Designing a minibinder against an archaeal acylphosphatase

The surface this binder covers is formed mainly by two helices of the target and the loops beside them. The target is an acylphosphatase from Candidatus Woesearchaeota, and the binder is a helical protein of 84 residues. Every structure and binding effect described here is predicted by computation, not measured.

Target sequence: MPDKCVRLVITGKVQGVGFREFARQRADCLSIKGYVRNRRDGSLEILALGDEKAVNSFIKECRRGPLMTHIEGFKESAADPAECSSDEDEDGFYVRGL

Starting binder: SLASFFSEDFLEEIRAVASFLREAVENPSEEAYRKAREIKEKAKHHREASKKNKIYAALDAIVEKIADRLMRLFERNGIAEPSQ

In silico complex, binder last:
């Protein structure tokens, strides 16, 4: 089955609106591995690894975002699967700090 | 307490919604109506997509109803979305 690994960089009103929990919840539903974190420049970074159809669905959900999000920019680029893991024994999607 | 069941990130969303609701009631406008409609539609979609977490689905349902009620209140007072 084809896997897809992407980096999303999302700009706008994307911090302080619950986006990290939104992403974690959607990733759990879609069996996406990776992480979400706030960047110091106010953007949101997501790494997502999973089945291609699941990753595409996850991206669509992130373009919609949580209730109070206002997205001004949404950049998608290919990423290395090794970047989606922080621990060899850890599966899943996690929230990273700043 | 209920606060221990929610991540700080989820509480961020709830605080942002509450702030919007207070502002919309204090400063009614066509822009506030448009935002309430957006929130209603997002909450409906979130609830349909969030079937695994009953607490989050219940919160989305509450937000959807509150946004709908706010829109109806605005409409009764002559406030609606601009026609473009």
């Amino acid at each position: 089955m084809p896997d897809k690994c992407v980096r999303l960089v999302i700009t706008g009103k994307v911090q302080g609106v619950g986006f990290r929990e939104f992403a974690r919840q959607r990733a759990d539903c879609l069996s996406i591995k990776g992480y979400v974190r706030n960047r110091r420049d106010g953007s949101l970074e997501i790494l997502a690894l999973g089945d291609e159809k699941a990753v595409n669905s996850f991206i669509k959900e992130c373009r919609r975002g949580p209730l109070m999000t206002h997205i001004e920019g949404f950049k998608e680029s290919a990423a290395d699967p090794a970047e989606c893991s922080s621990d060899e024994d850890e599966d899943g999607f996690y929230v990273r700090g700043l | 307490s209920l606060a221990s069941f929610f991540s700080e990130d989820f509480l961020e969303e709830i605080r942002a919604v509450a702030s919007f609701l207070r502002e919309a009631v204090e400063n009614p406008s066509e822009e506030a109506y448009r935002k309430a409609r957006e929130i209603k539609e997002k909450a409906k979609h979130h609830r349909e997509a969030s079937k695994k977490n009953k607490i989050y689905a219940a919160l989305d349902a509450i937000v959807e109803k509150i946004a709908d009620r706010l829109m109806r209140l605005f409409e009764r007072n002559g406030i609606a979305e601009p026609s473009q």

Each variant is built on, and compared with, the best design so far, called the template. All substitutions are in the binder.

1. Do arginine in place of Lys40 and asparagine in place of His46 weaken or strengthen predicted binding? Result: They strengthen it. The starting binder has no reliable placement on the target, whereas now Asn46, in the binder's second helix, hydrogen-bonds to the target's Arg64 and Gly65 backbone. Arg40 makes no lasting contact, so the neutral amide is the likelier contributor, though neither substitution is tested alone. This variant becomes the template.

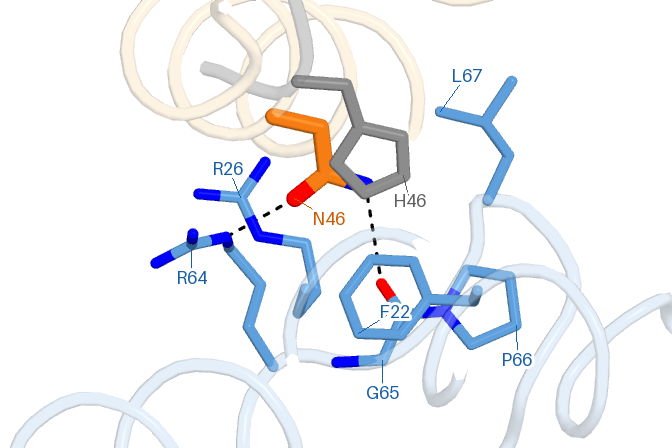
Asparagine in place of His46 near the target's Arg64 and Gly65, with the old side chain gray, the new one orange and target residues blue. Each close-up shows one of several predicted models, with close polar atoms joined by dashes; the text goes by what most predictions agree on, which may be fewer bonds.

2. Do glutamate in place of Ser7 and aspartate in place of Asn46 strengthen or weaken the modelled complex? Result: They weaken it greatly, leaving no dependable binding arrangement. In the template, the binder's loop residue Ser7 only grazes the target's Glu21, so a glutamate there might be repelled. Aspartate lacks the amide group with which Asn46 can donate a hydrogen bond to the target's backbone. Both are discarded.

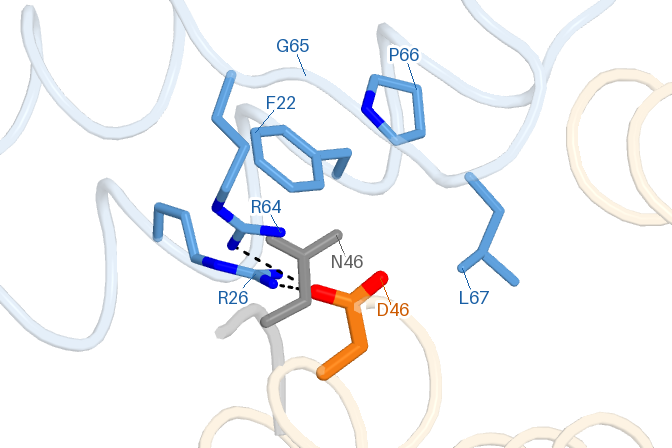
Aspartate in place of Asn46, with the target's Arg26, Arg64 and Gly65.

3. Could lysine in place of Asp9 and isoleucine in place of Val63 give a tighter predicted hold? Result: No, a far looser one, with no trustworthy placement. Asp9, in the first helix, lies against the target's Arg20 and Glu21 and forms a salt bridge with Arg20, which lysine would probably repel. In the third helix, isoleucine adds bulk where Val63 already meets the target's Leu67. The template stays.

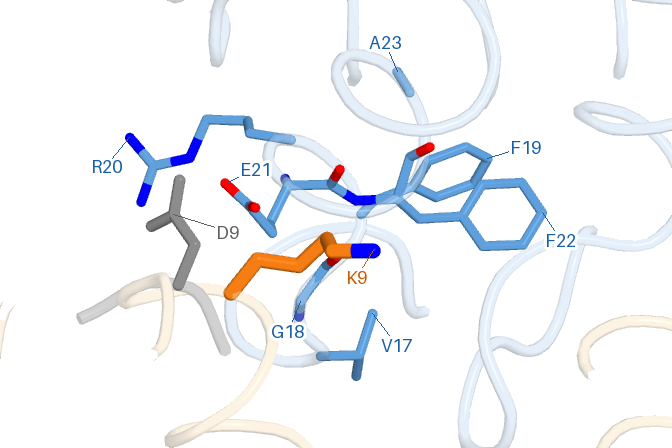
Lysine in place of Asp9, overlaid on the template's pose, near the target's Arg20 and Glu21.

4. With valine in place of Ile39 and tyrosine in place of Asp60, is the binder predicted to attach better? Result: Yes, much better. Asp60, in the third helix, hardly reaches the target's Leu67, while Tyr60 rests against it, and an aromatic ring plausibly suits leucine better than a charge does. In the second helix, Ile39's packing against the target's Met68 gives way to Val39's light touch on Leu67 and Met68. The binder's Glu13 gains contact with the target's Pro66, although Asn46 loses its bond to Arg64. Both substitutions enter the template.

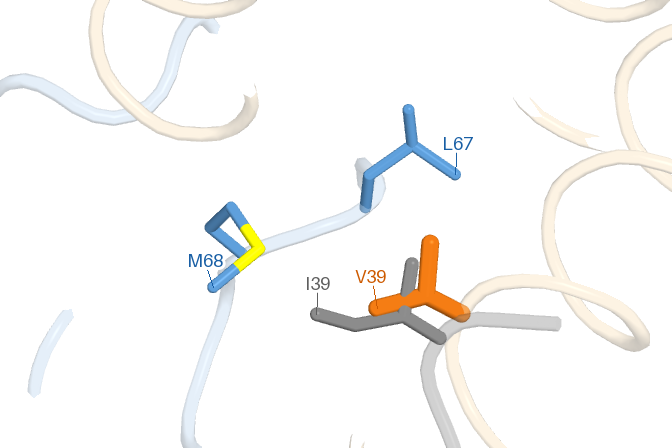
Valine in place of Ile39, beside the target's Leu67 and Met68.

5. How would serine in place of Val17 and aspartate in place of Asn46 change the computed interaction? Result: They would weaken it sharply, and no convincing pose remains. Val17, in the first helix, sits against the target's Leu67 and Met68, a greasy patch that small, polar serine should cover poorly. Asn46 here bonds through its backbone to the target's Arg26. Aspartate at 46 has now appeared in two heavy setbacks, though never alone. Neither substitution is kept.

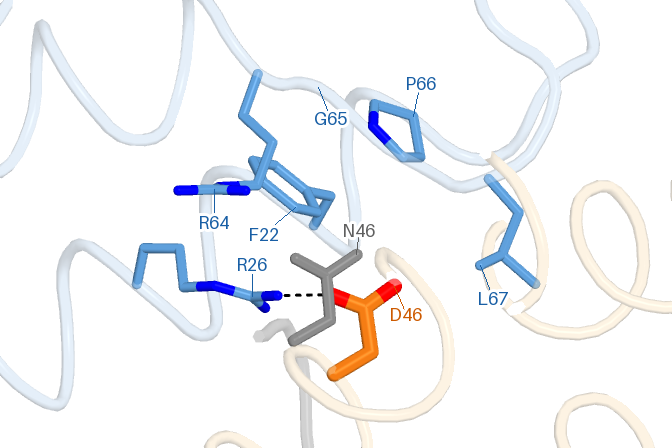
Aspartate in place of Asn46, with the target's Phe22, Arg26 and Gly65.

6. How is the predicted thermodynamic favourability of binding affected by glutamine in place of Glu12 and glutamate in place of Tyr56? Result: It goes down steeply. Gln12, in the first helix, still touches the target's Gly16 but lacks Glu12's salt bridge to Arg20 and hydrogen bond to the Gly18 backbone. In the third helix, Tyr56 lies against the target's Glu21 and Gln25 and hydrogen-bonds to Glu21; Glu56 only bonds to Gln25 and brings a like charge near Glu21. New contacts from the binder's Asp9 and Asn46 apparently cannot compensate, and the template stands.

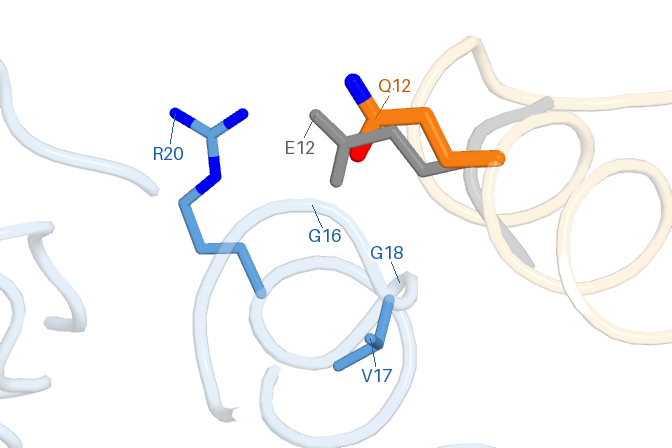
Glutamine in place of Glu12, near the target's Gly16, Gly18 and Arg20.

7. Do threonine in place of Ser50, glutamate in place of Asn53 and phenylalanine in place of Tyr60 weaken or strengthen predicted binding? Result: They weaken it. Ser50, in the second helix, hydrogen-bonds to the target's Arg26, whereas Thr50 only brushes Gln25 and Arg26. Glu53 keeps its loop's bond to Gln25, and Phe60 stays against Leu67. The binder's Lys35 and Asn46 gain contacts, but Glu12 loses its bond to the target's Gly18 and Tyr56 its packing against Glu21. These scattered losses may explain the decline, and the variant is dropped.

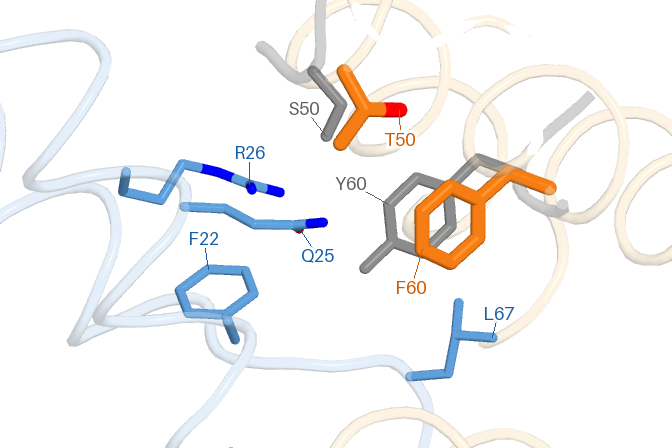
Phenylalanine in place of Tyr60 and threonine in place of Ser50, with the target's Gln25, Arg26 and Leu67.

8. Do lysine in place of Val39 and glutamate in place of Ser50 strengthen or weaken the modelled complex? Result: They weaken it severely, with no settled position for the binder. Lysine puts a charge where Val39 skims the target's hydrophobic Leu67 and Met68, which is probably costly. Glutamate could in principle pair with the target's Arg26, but may be too long to replace Ser50's hydrogen bond. The template is unchanged.

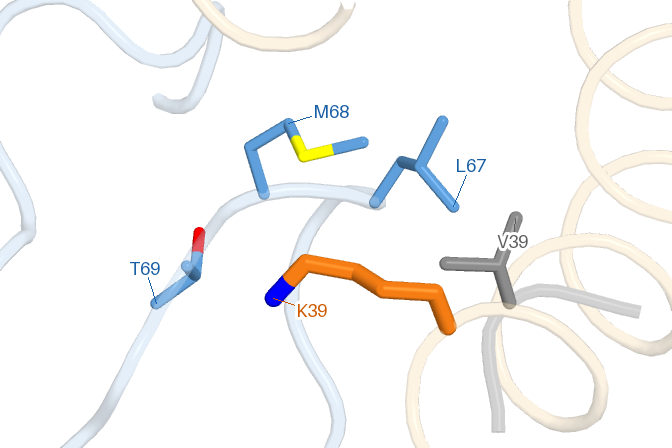
Lysine in place of Val39, near the target's Leu67, Met68 and Thr69.

9. Could threonine in place of Lys35, alanine in place of Val63 and serine in place of Glu81 give a tighter predicted hold? Result: Yes, a tighter hold. Thr35, in the second helix, lightly meets the target's Met68, where Lys35 has no steady contact, and loop position 81 stays off the interface. Ala63 touches the target's Leu67 less than Val63 does, while the binder's Val39 now presses against it. Smaller side chains may let Leu67 settle differently, though the binder's Lys42 loses bonds to the backbone of the target's Arg64 and Pro66. All three are carried forward.

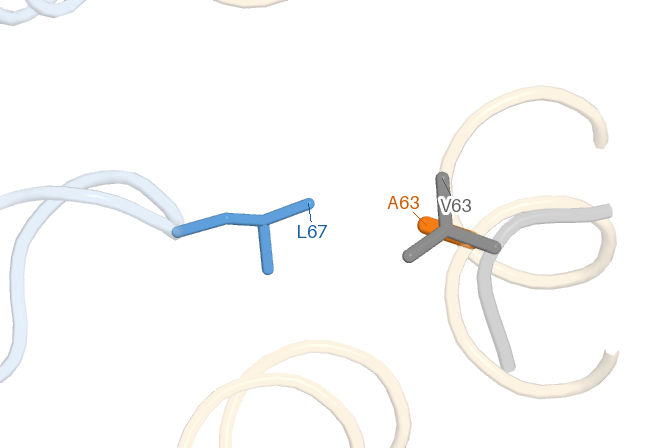
Alanine in place of Val63, beside the target's Leu67.

10. With methionine in place of Phe10, methionine in place of Glu12 and leucine in place of Phe20, is the binder predicted to attach better? Result: No, far less well, and its placement becomes uncertain. The first helix gives up the rings that lie against the target's Glu21 (Phe10) and Met68 (Phe20). Methionine also cannot reproduce Glu12's salt bridge to Arg20 or its bond to the Gly18 backbone. Any of these losses could matter, and none of the substitutions is retained.

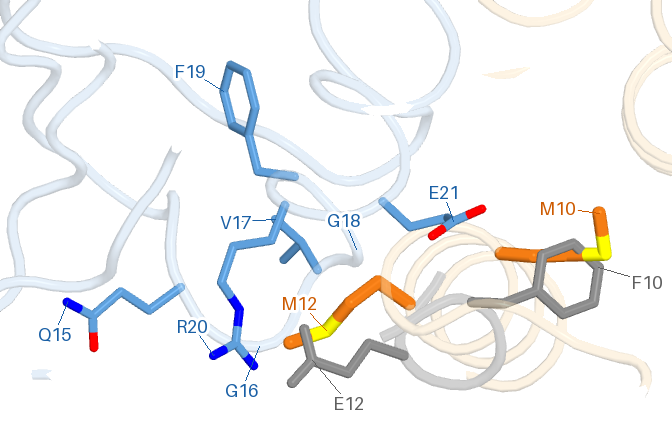
Methionines in place of Glu12 and Phe10, overlaid on the template's pose, near the target's Gly18, Arg20 and Glu21.

11. How would alanine in place of Ile14, arginine in place of Asn27 and phenylalanine in place of Ala57 change the computed interaction? Result: They would weaken it. These positions, in the first helix, a loop and the third helix, have no steady contact with the target before or after, so contacts do not explain the decline. Altered packing within the binder is one possibility. The template stays.

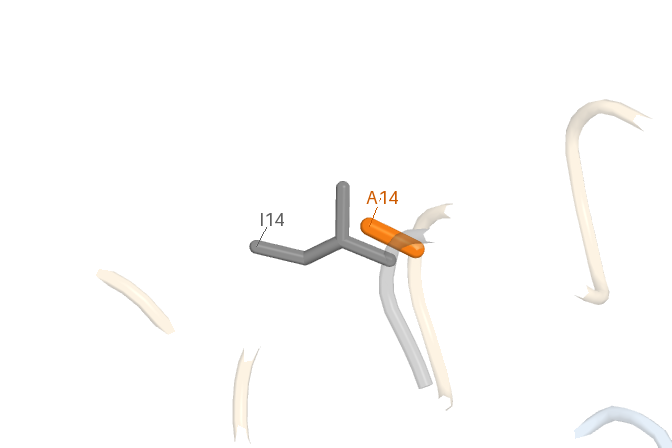
Alanine in place of Ile14, with no target residue close enough to show.

12. How is the predicted favourability of binding affected by leucine in place of Ala3, arginine in place of Lys44, alanine in place of Asn53 and proline in place of Lys54? Result: It goes up. Only loop position 53 reaches the target, grazing Gln25 both before and after, so the contacts offer no explanation. Proline may steady the start of the third helix, but its effect is not isolated. All four join the template.

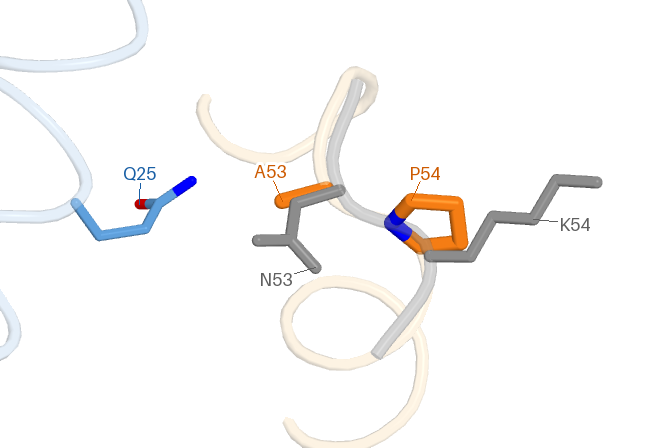
Alanine in place of Asn53 and proline in place of Lys54, near the target's Gln25.

13. Do leucine in place of Phe6, glutamine in place of Asn46, aspartate in place of Ile55 and methionine in place of Phe74 weaken or strengthen predicted binding? Result: They weaken it greatly. The longer Gln46 touches the target's Phe22 and bonds to Arg26, abandoning Asn46's bond to the Gly65 backbone. The binder's Lys42 and His45 gain hydrogen bonds, but Val39 loses its packing against the target's Leu67. The other substitutions lie off the interface and might disturb the binder's fold. The variant is set aside.

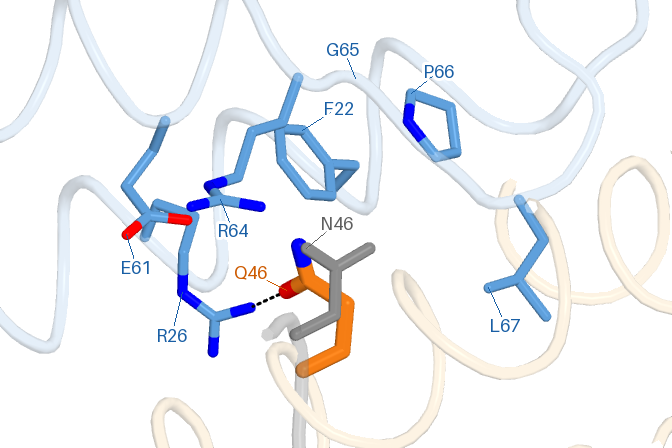
Glutamine in place of Asn46, with the target's Phe22, Arg26 and Gly65.

14. Do asparagine in place of Val17 and tryptophan in place of Phe20 strengthen or weaken the modelled complex? Result: They weaken it. Trp20 lies against the target's Met68 just as Phe20 does, but Asn17 keeps only Leu67 of valine's partners, losing Met68. The binder's Val39 also slips from Leu67. Together with variant 5, this suggests that position 17 prefers a nonpolar side chain. Neither substitution is kept.

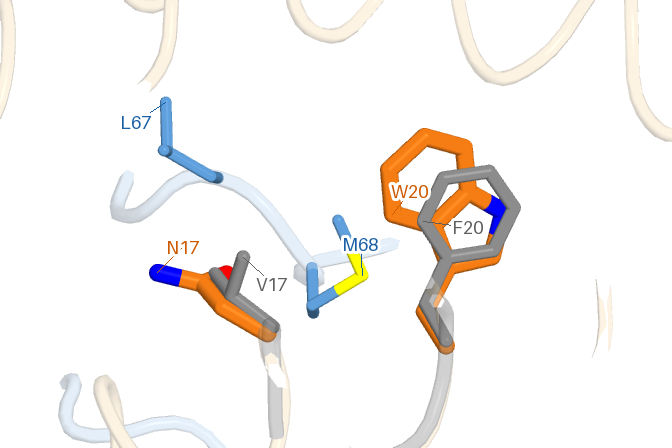
Asparagine in place of Val17 and tryptophan in place of Phe20, beside the target's Leu67 and Met68.

15. Could alanine in place of Ile14 and arginine in place of Asn27 give a tighter predicted hold? Result: No, the hold stays similar. Neither position engages the target, although the binder's Glu12 gains contact with the target's Gly18. This points to Phe57 as the likely liability in variant 11, with the caution that the template has changed in between. The current template is retained.

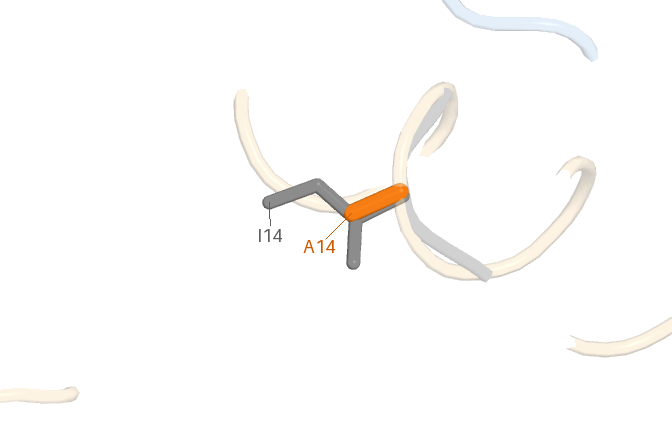
Alanine in place of Ile14, with no target residue near enough to be drawn.

16. With arginine in place of Phe10, methionine in place of Thr35, tryptophan in place of Lys42 and asparagine in place of Tyr56, is the binder predicted to attach better? Result: No, far less well, with no credible pose. The binder loses Phe10's ring against the target's Glu21, along with Tyr56's bond to Glu21 and packing against Gln25. Lys42, in the second helix, runs along the target's Arg64 and Leu67 and bonds to the Thr69 backbone, a role that bulky tryptophan probably cannot fill. Met35 adds size near Met68. The cause cannot be singled out, and the template stands.

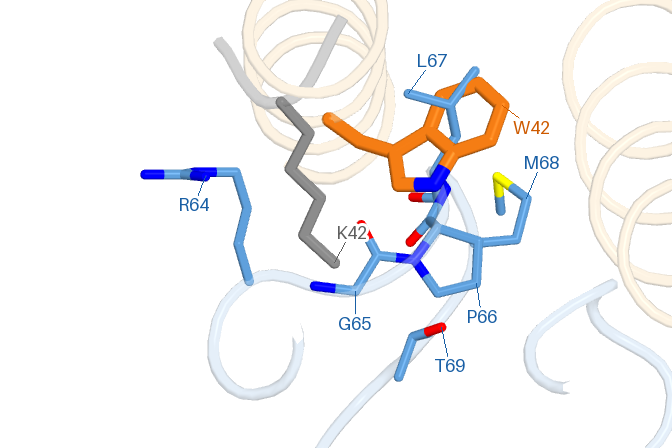
Tryptophan in place of Lys42, overlaid on the template's pose, near the target's Arg64, Leu67 and Thr69.

The best design overall is variant 12, which accumulates the substitutions of variants 1, 4, 9 and 12. It is predicted to bind far better than the starting binder, and its interface is modelled with confidence.

Final binder: SLLSFFSEDFLEEIRAVASFLREAVENPSEEAYRTAREVREKARHNREASKKAPIYAALYAIAEKIADRLMRLFERNGIASPSQ

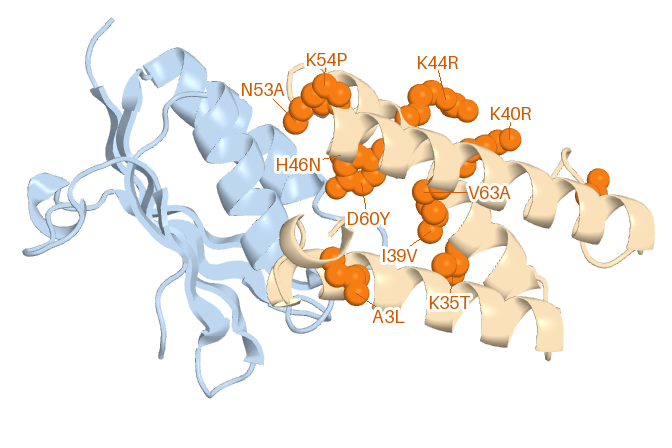
The final complex, with the target pale blue, the binder pale orange and side chains that differ from the start as orange spheres.

The predictions favor a binder that surrounds the target's Leu67 and Met68 with nonpolar surface, here from Ala16, Val17, Phe20, Val39 and Tyr60, with small side chains nearby at 35 and 63. The binder's Glu13 adds contact with Pro66 and a bond to the Leu67 backbone. At the target's Arg20 they favor acidic partners, Asp9 and Glu12, and at Glu21 and Gln25 the aromatic Phe10 and Tyr56, whose hydroxyl can bond to Glu21.

Along the binder's second helix, the predictions favor a short, neutral amide at 46 for the target's Gly65 backbone and a slender lysine at 42 for Arg64, Leu67 and the Thr69 backbone. The binder's His45 and Ala49 lie against the target's Arg64 and Arg26, respectively.

Variants fare worse with polar residues at binder position 17, lysine at 9 or 39, aspartate or glutamine at 46, replacements for Ser50, a bulky ring at 42 or 57, or loss of the charge at 12 or the rings at 10 and 56. Because substitutions always come in groups, these are inferred preferences, and whether any of the designs really binds remains unknown.